A cysteine, uncommon on protein surfaces, lay in a helix at the chosen site on a Sigma-70-like protein from the Terrabacteria group. Nonpolar leucine and alanine shared the site with charged and polar side chains. The binder was a nanobody.

Target sequence: MLDEAERRYRSGEILRLIAGDLGVSRQRLAERLRDRGVRLRGEQPSPEQVLEMCRRYEQGESLARVGAKVGFNASTVRTNLLRAGVALRDPHGRER

Starting nanobody: QVQLVESGGGVVQAGGSLRLSCAASGSTDSITFLAWYRQAPGNVRRLVAAINRNGGWTNYEDSVRGRFTISRDNAENTVSLQMNSLKPEDTAIYYCNVLNLRSRGGPYSESWGQGTQVTVSS

The predicted pose of the binder on its target:
């Protein structure tokens, strides 16, 4: 059970999905993986959160403000916008 | 504007499968995302699955991940939701949704279908 969970996690699956399949909380699965020496990634946004990021960004909010509103740092927002196909603004320079 | 027509709902026994379809017409070239939402009795409408314009990004609510698959056909005017291993908890009205997200801070537009009932009997 934990061997398969670790394999799925290392392959890129999010903790929320794996924990749901195992019938345990995400927090409990995270604890068990840490106890096995697995270094954990940050939490992935839900699909509803990604769409909310996209809506806010396209309405003019900065990456940082979108992140503050949705609960993720600006780099996570940027990555998810790009994956979802949203073009980033660059009217005066580069966003960092 | 985009008009949406859902089909494929019905009654099915637990463990069964259904395939929902949503045909989009009108100003479809500007669609950014297509999605399926559902609303169970007494609950708010919640996202089930979403797919972007080119089909390269899909995402799912946790309770359906691994059981449901959202897809677009080659015509890009139809989005489908393949629902496998259905449970009584999946009973809901399912709605097709499209988003047109305008760049440059303009208002977005959103269109909804009329909904199609899915009932999963135990």
């Amino acid at each position: 059970m934990l061997d398969e969970a670790e394999r799925r996690y290392r392959s890129g699956e999010i903790l929320r999905l794996i924990a749901g399949d195992l019938g345990v909380s995400r927090q409990r699965l995270a604890e068990r993986l840490r106890d096995r020496g697995v270094r954990l990634r940050g939490e992935q946004p839900s699909p509803e959160q990604v769409l909310e990021m996209c809506r806010r960004y396209e309405q003019g909010e900065s990456l940082a403000r979108v992140g503050a509103k949705v609960g993720f740092n600006a780099s996570t927002v940027r990555t998810n916008l790009l994956r979802a196909g949203v073009a980033l603004r660059d009217p005066h320079g580069r966003e960092r | 504007q985009v008009q949406l027509v859902e089909s494929g709902g019905g009654v099915v026994q637990a463990g069964g499968s259904l395939r929902l379809s949503c045909a989009a017409s009108g100003s479809t070239d500007s669609i950014t995302f297509l999605a399926w939402y559902r609303q169970a009795p007494g609950n708010v409408r919640r996202l089930v699955a979403a797919i972007n314009r080119n089909g390269g990004w899909t995402n799912y609510e946790d309770s359906v991940r691994g059981r449901f698959t959202i897809s677009r056909d080659n015509a890009e005017n139809t989005v489908s939701l393949q629902m496998n291993s259905l449970k009584p908890e999946d009973t809901a009205i399912y709605y097709c949704n499209v988003l047109n997200l305008r760049s440059r801070g303009g208002p977005y537009s959103e269109s909804w279908g009329q909904g199609t009932q899915v009932t999963v009997s135990s």

All structures and outcomes here were predicted by computation, and none was checked by experiment. Residues are numbered sequentially along each chain, not by an antibody scheme. Every mutation was made in the binder, and each candidate was built from and compared with the best design so far, called the reference.

## Candidate 1

F33D+G105S amounted to a large downgrade in predicted binding. Binder F33, in CDR1, had rested against target L51, C54 and A84, whereas G105, in CDR3, had no lasting contact. The candidate could not be placed reliably on the target. A carboxylate probably suited that nonpolar patch poorly, although the mutations were not separated.

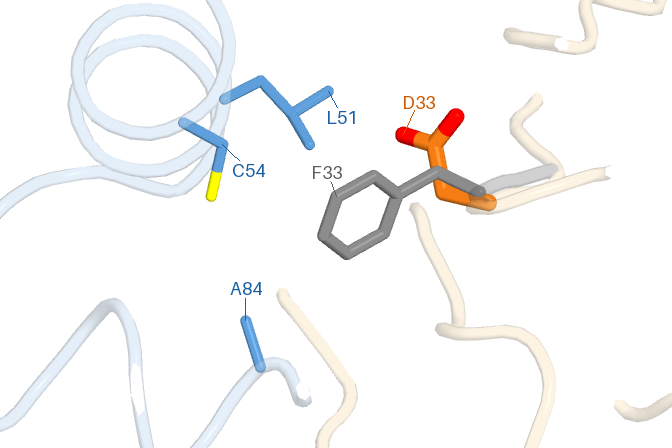
F33D near target L51, C54 and A84, with the variant laid onto the earlier pose (old side chain gray, new one orange, target residues blue). In every panel, a dashed line is a polar contact in that particular model; the text counts only contacts that most of the models share.

## Candidate 2

N59K+S103A was predicted to reduce affinity relative to the reference. Binder residue 59, in CDR2, lay against target P47 both before and after, and CDR3 residue 103 made no steady contact in either form. Binder E110 even gained a salt bridge to target R55, so the contacts left the loss unexplained.

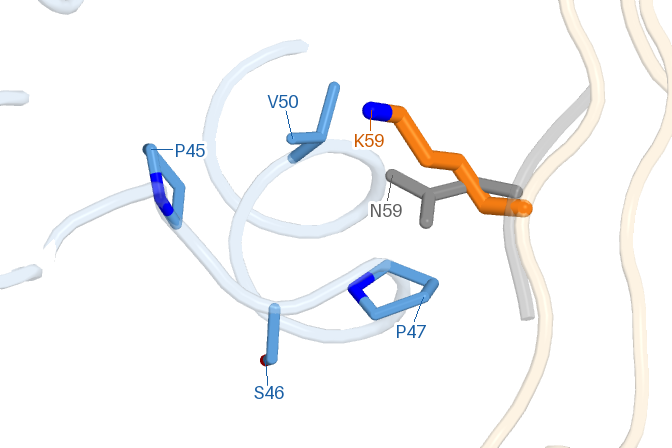
N59K near target P45, S46, P47 and V50.

## Candidate 3

Following L101Q+Y108D, the modelled complex was much less stable. In CDR3, L101 had contacted target C54, R55 and E58, and Y108 had lain against target R55 and Q59. With both replaced by more polar residues, no dependable pose emerged, plausibly because two packing surfaces had gone at once.

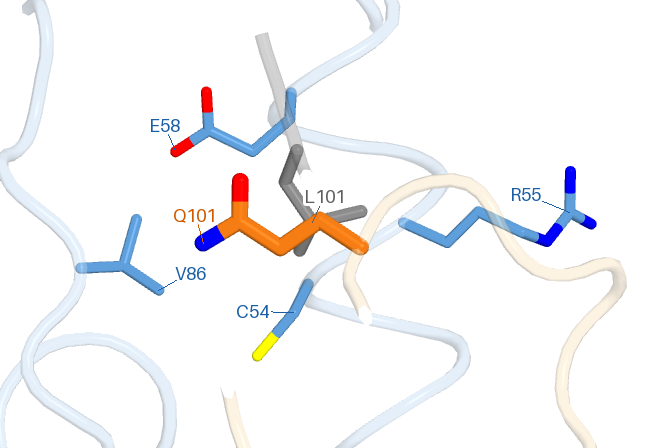
L101Q near target C54, R55, E58 and V86.

## Candidate 4

For the binder carrying Y108W, the predicted association was favored over the reference. Tryptophan kept the tyrosine's contacts with target R55 and Q59, and binder G106 gained a backbone hydrogen bond to target Q59. Arginine and glutamine end in flat groups that stack well on aromatic rings, so the broader indole may have covered them better. This candidate became the reference.

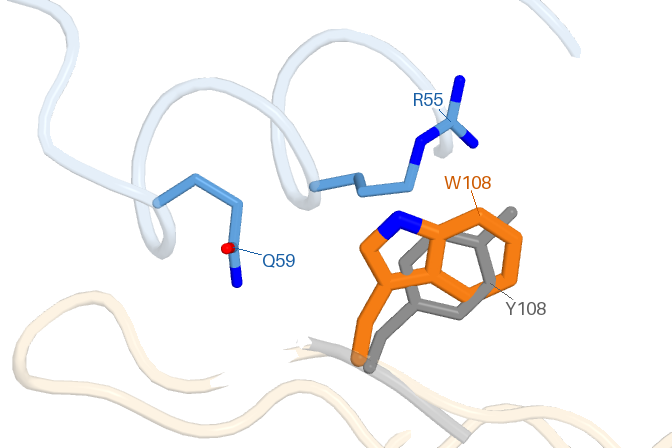
Y108W beside target R55 and Q59, with the old binder laid onto the new pose.

## Candidate 5

L101Q alone was a large downgrade to computed binding. The leucine's packing against target C54, R55 and E58 gave way to an uncertain pose. Leucine can cover a cysteine and the hydrocarbon stems of charged residues without burying a polar group, which glutamine's amide probably could not do.

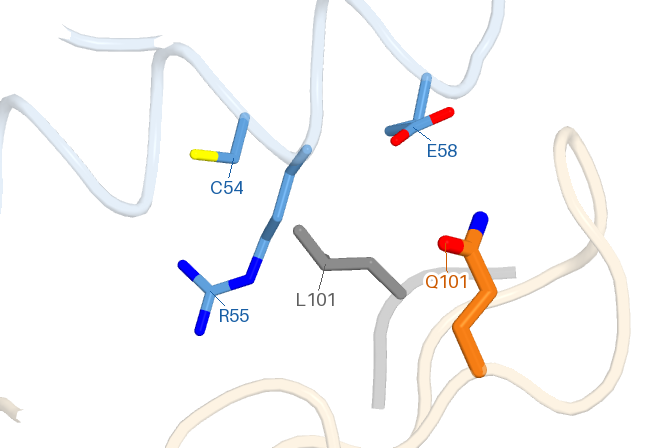
L101Q near target C54, R55 and E58.

## Candidate 6

Compared with the reference, A50L was expected to reduce affinity sharply. The CDR2 alanine had only grazed target L51, and leucine pressed against it. However, binder W57 lost contact with target L51, and binder W108 with target Q59. The branched side chain may have fitted awkwardly and disturbed other packing.

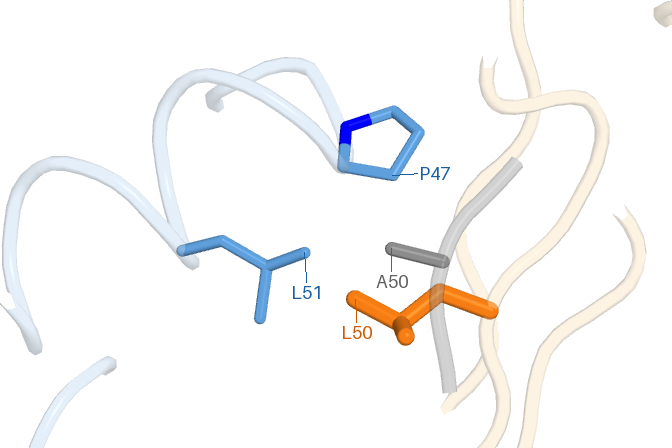
A50L near target P47 and L51.

## Candidate 7

After A50Y+G55R, the complex was predicted to be more stable. Binder Y50 reached target P47, L51 and A84, far more than alanine had. Binder R55, also in CDR2, brushed target G85 where glycine had made no steady contact. Binder W57 gave up target V50, L51 and A84 and gained G85.

A flat ring may have replaced the tryptophan's lost packing better than leucine could, although neither mutation was tried alone. Both joined Y108W in the new reference.

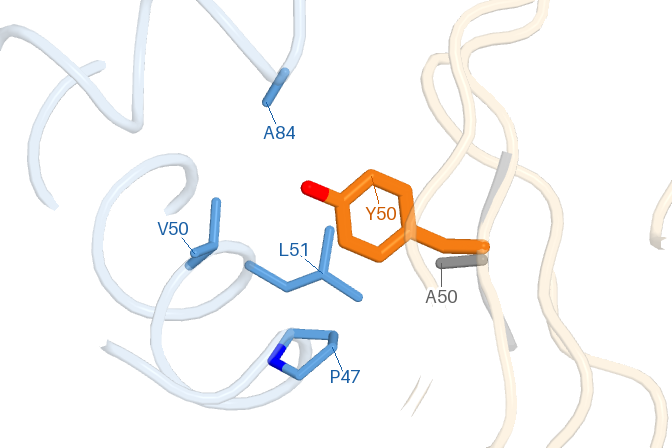
A50Y among target P47, V50, L51 and A84.

## Candidate 8

With G106A, the modelled association was on par with the reference. This CDR3 glycine now touched target Q59 only lightly, while alanine made a backbone hydrogen bond to it. Such a bond needs no particular side chain, and the methyl group apparently added little. Glycine was retained.

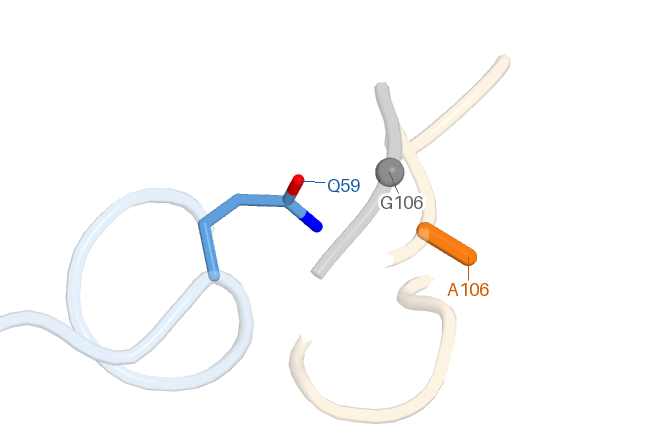
G106A beside target Q59.

## Candidate 9

D29S+L101Q proved a large downgrade in predicted binding. Binder residue 29, in CDR1, had no steady contact before or after. Binder Q101 touched target E58 and hydrogen-bonded to its backbone, but lacked leucine's contacts with target C54 and R55.

Gains elsewhere, including a salt bridge from binder R104 to target E58, did not compensate. Given its effect alone, L101Q was the likely cause.

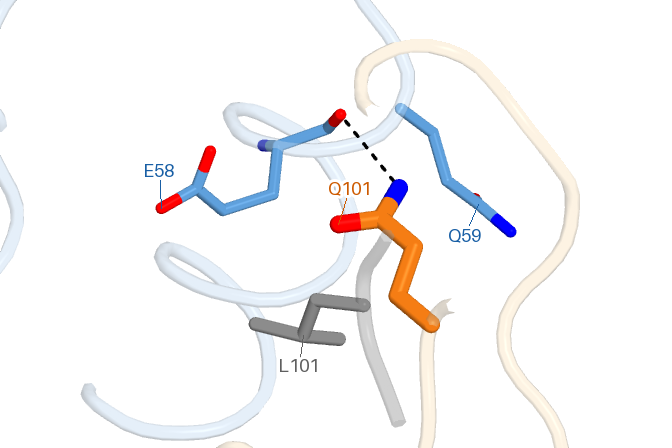
L101Q near target E58 and Q59, with the old binder laid onto the new pose.

## Candidate 10

D29S+G105R was predicted to enhance affinity over the reference. Binder G105 had skimmed target E58 and Q59, but neither new residue held a steady contact. Contacts therefore did not explain the gain, though a more positive charge or altered loop flexibility might have contributed. Both mutations were carried forward.

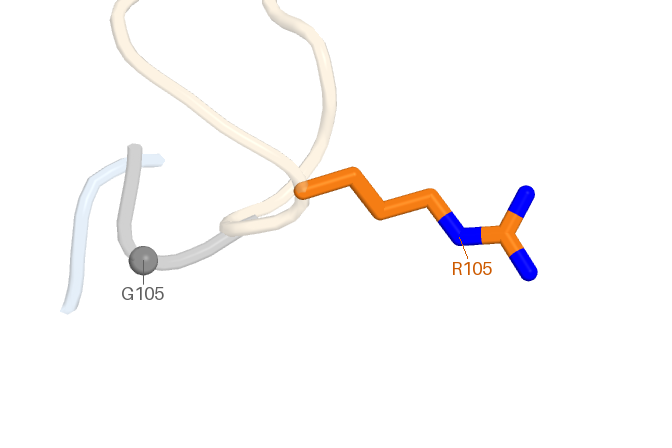
G105R, with the old binder laid onto the new pose and no target residue close enough to draw.

## Candidate 11

Following N52I+L99F, the computed complex was far less stable. In CDR2, isoleucine touched target A84 but could not supply asparagine's hydrogen bond to its backbone. In CDR3, F99 contacted target R55, as leucine had, and also Q59.

The pose shifted: binder F33 left target A84 and gained target R55 and E58, while binder L101 lost target C54. Either the missing bond or the added bulk could have been responsible.

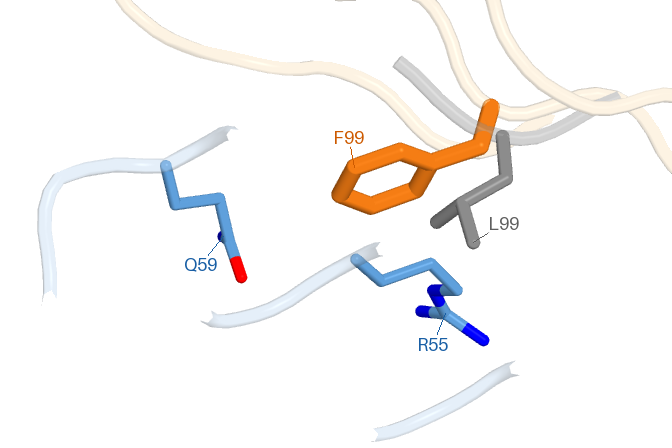
L99F near target R55 and Q59, with the old binder laid onto the new pose.

## Candidate 12

For the binder carrying W108K, predicted association was disfavored relative to the reference. Lysine kept neither of tryptophan's contacts with target R55 and Q59, and binder L99 exchanged target R55 for L51. A flexible, positive side chain was probably a poor substitute for a ring beside an arginine.

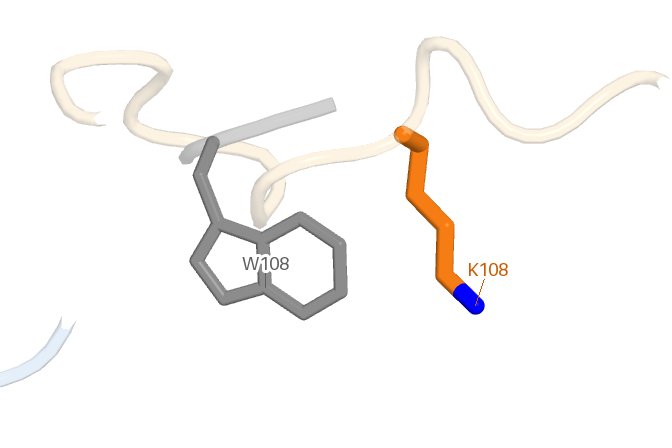
W108K, with the old binder laid onto the new pose and no target residue close enough to draw.

## Candidate 13

L101T was a downgrade to modelled binding. Threonine touched only target E58, losing leucine's packing on target C54 and R55 and the backbone hydrogen bond it now made to Q59. Binder E61 also came close to the like-charged target E48, although binder E110 gained a salt bridge to target R55. Like glutamine, threonine seemed to offer too little nonpolar surface.

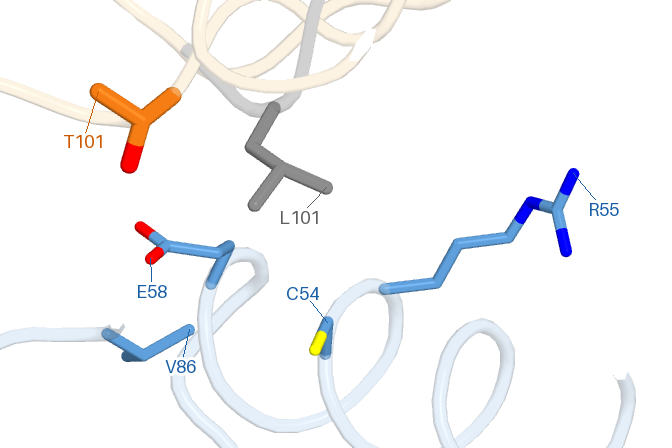
L101T near target C54, R55, E58 and V86.

## Candidate 14

Against the reference, R104A+G106D was predicted to reduce affinity greatly. Binder R104 had shared a backbone-to-backbone hydrogen bond with target E58, and binder G106 had a backbone bond to target Q59. Both vanished, although binder R102 gained a salt bridge to target E58. Because backbone bonds depend on loop geometry, the pair may have reshaped CDR3.

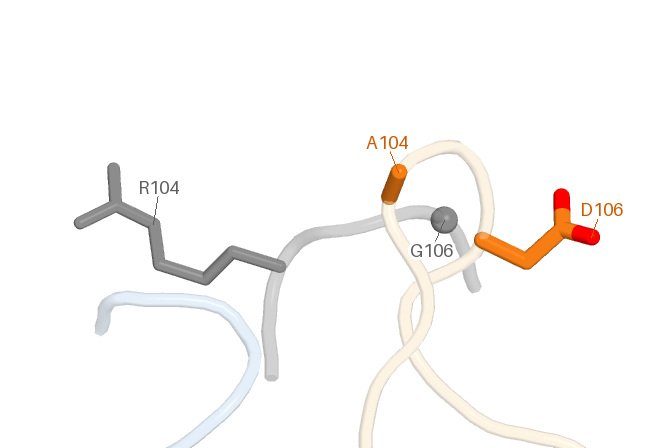
R104A+G106D, with the old binder laid onto the new pose and no target residue close enough to draw.

## Candidate 15

After L99E, the predicted complex was much less stable. Binder L99 had lain against target R55, and glutamate formed a salt bridge with that arginine instead. The pairing looked attractive, but may not have repaid the cost of stripping water from a carboxylate and losing nonpolar packing.

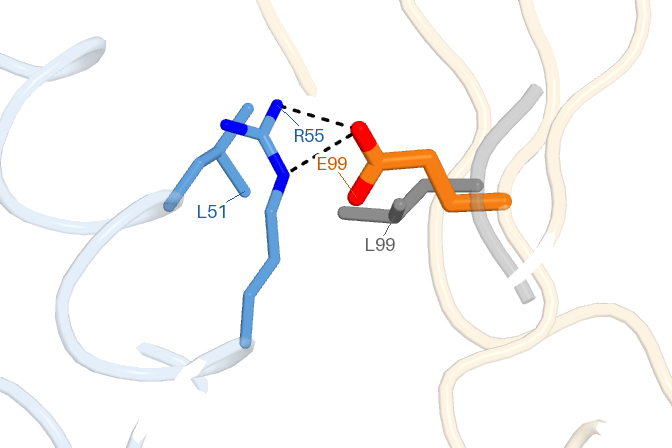
L99E near target L51 and R55.

## Candidate 16

With F33M+L101T, computed association was strongly disfavored relative to the reference. Binder M33 kept target L51 but lost C54 and A84, and binder T101 merely grazed target E58. The pose moved, bringing binder Y37 against target L51 and R55. The loss exceeded that from L101T alone, suggesting that methionine could not stand in for the phenylalanine ring.

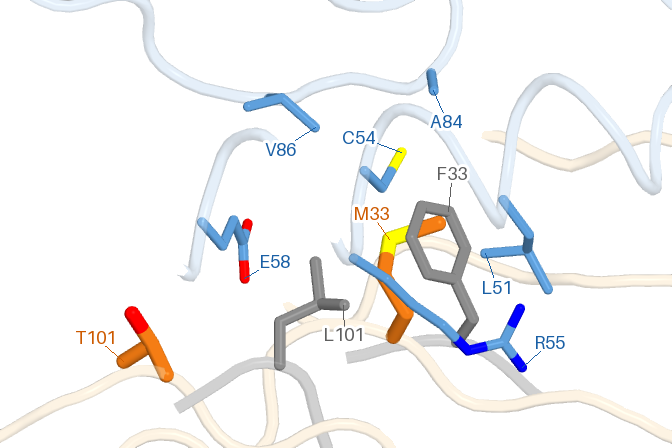
F33M+L101T near target L51, C54, R55, E58, A84 and V86.

## What the target wanted

The best design was candidate 10, carrying D29S+A50Y+G55R+G105R+Y108W. Its predicted binding was far better than that of the starting nanobody, and its interface was modelled with confidence.

Final nanobody: QVQLVESGGGVVQAGGSLRLSCAASGSTSSITFLAWYRQAPGNVRRLVAYINRNRGWTNYEDSVRGRFTISRDNAENTVSLQMNSLKPEDTAIYYCNVLNLRSRRGPWSESWGQGTQVTVSS

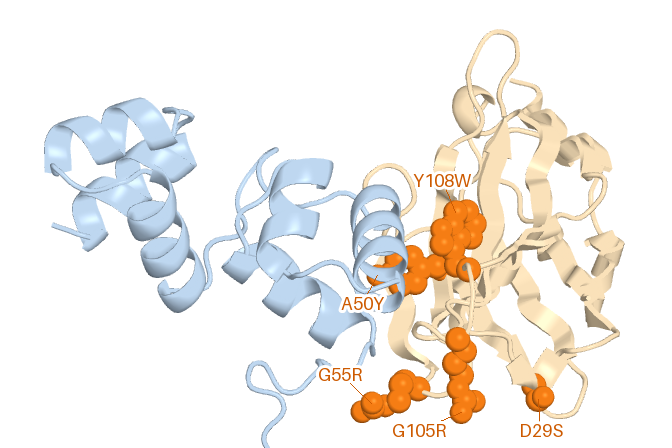
The final complex, with the target pale blue, the binder pale orange and side chains that differ from the start as orange spheres.

The predictions favored nonpolar cover around target C54: an aromatic ring at binder position 33 over target L51, C54 and A84, and leucine at 101 over target C54, R55 and E58. Binder L47 and Y50 covered target P47 and L51, while binder W57 lay against target R83 and G85. Beside target R55, the predictions preferred leucine at binder 99 and tryptophan at 108.

Hydrogen bonds completed the interface, from binder N52 to the target A84 backbone and from CDR3 to target E58 and Q59. Glycine or alanine served at binder 106.

The predictions disfavored polar side chains at binder 101, glutamate at 99, lysine at 108 and leucine at 50. They also warned against trading packing for charge pairs, since every candidate that gained a salt bridge fared worse than its reference.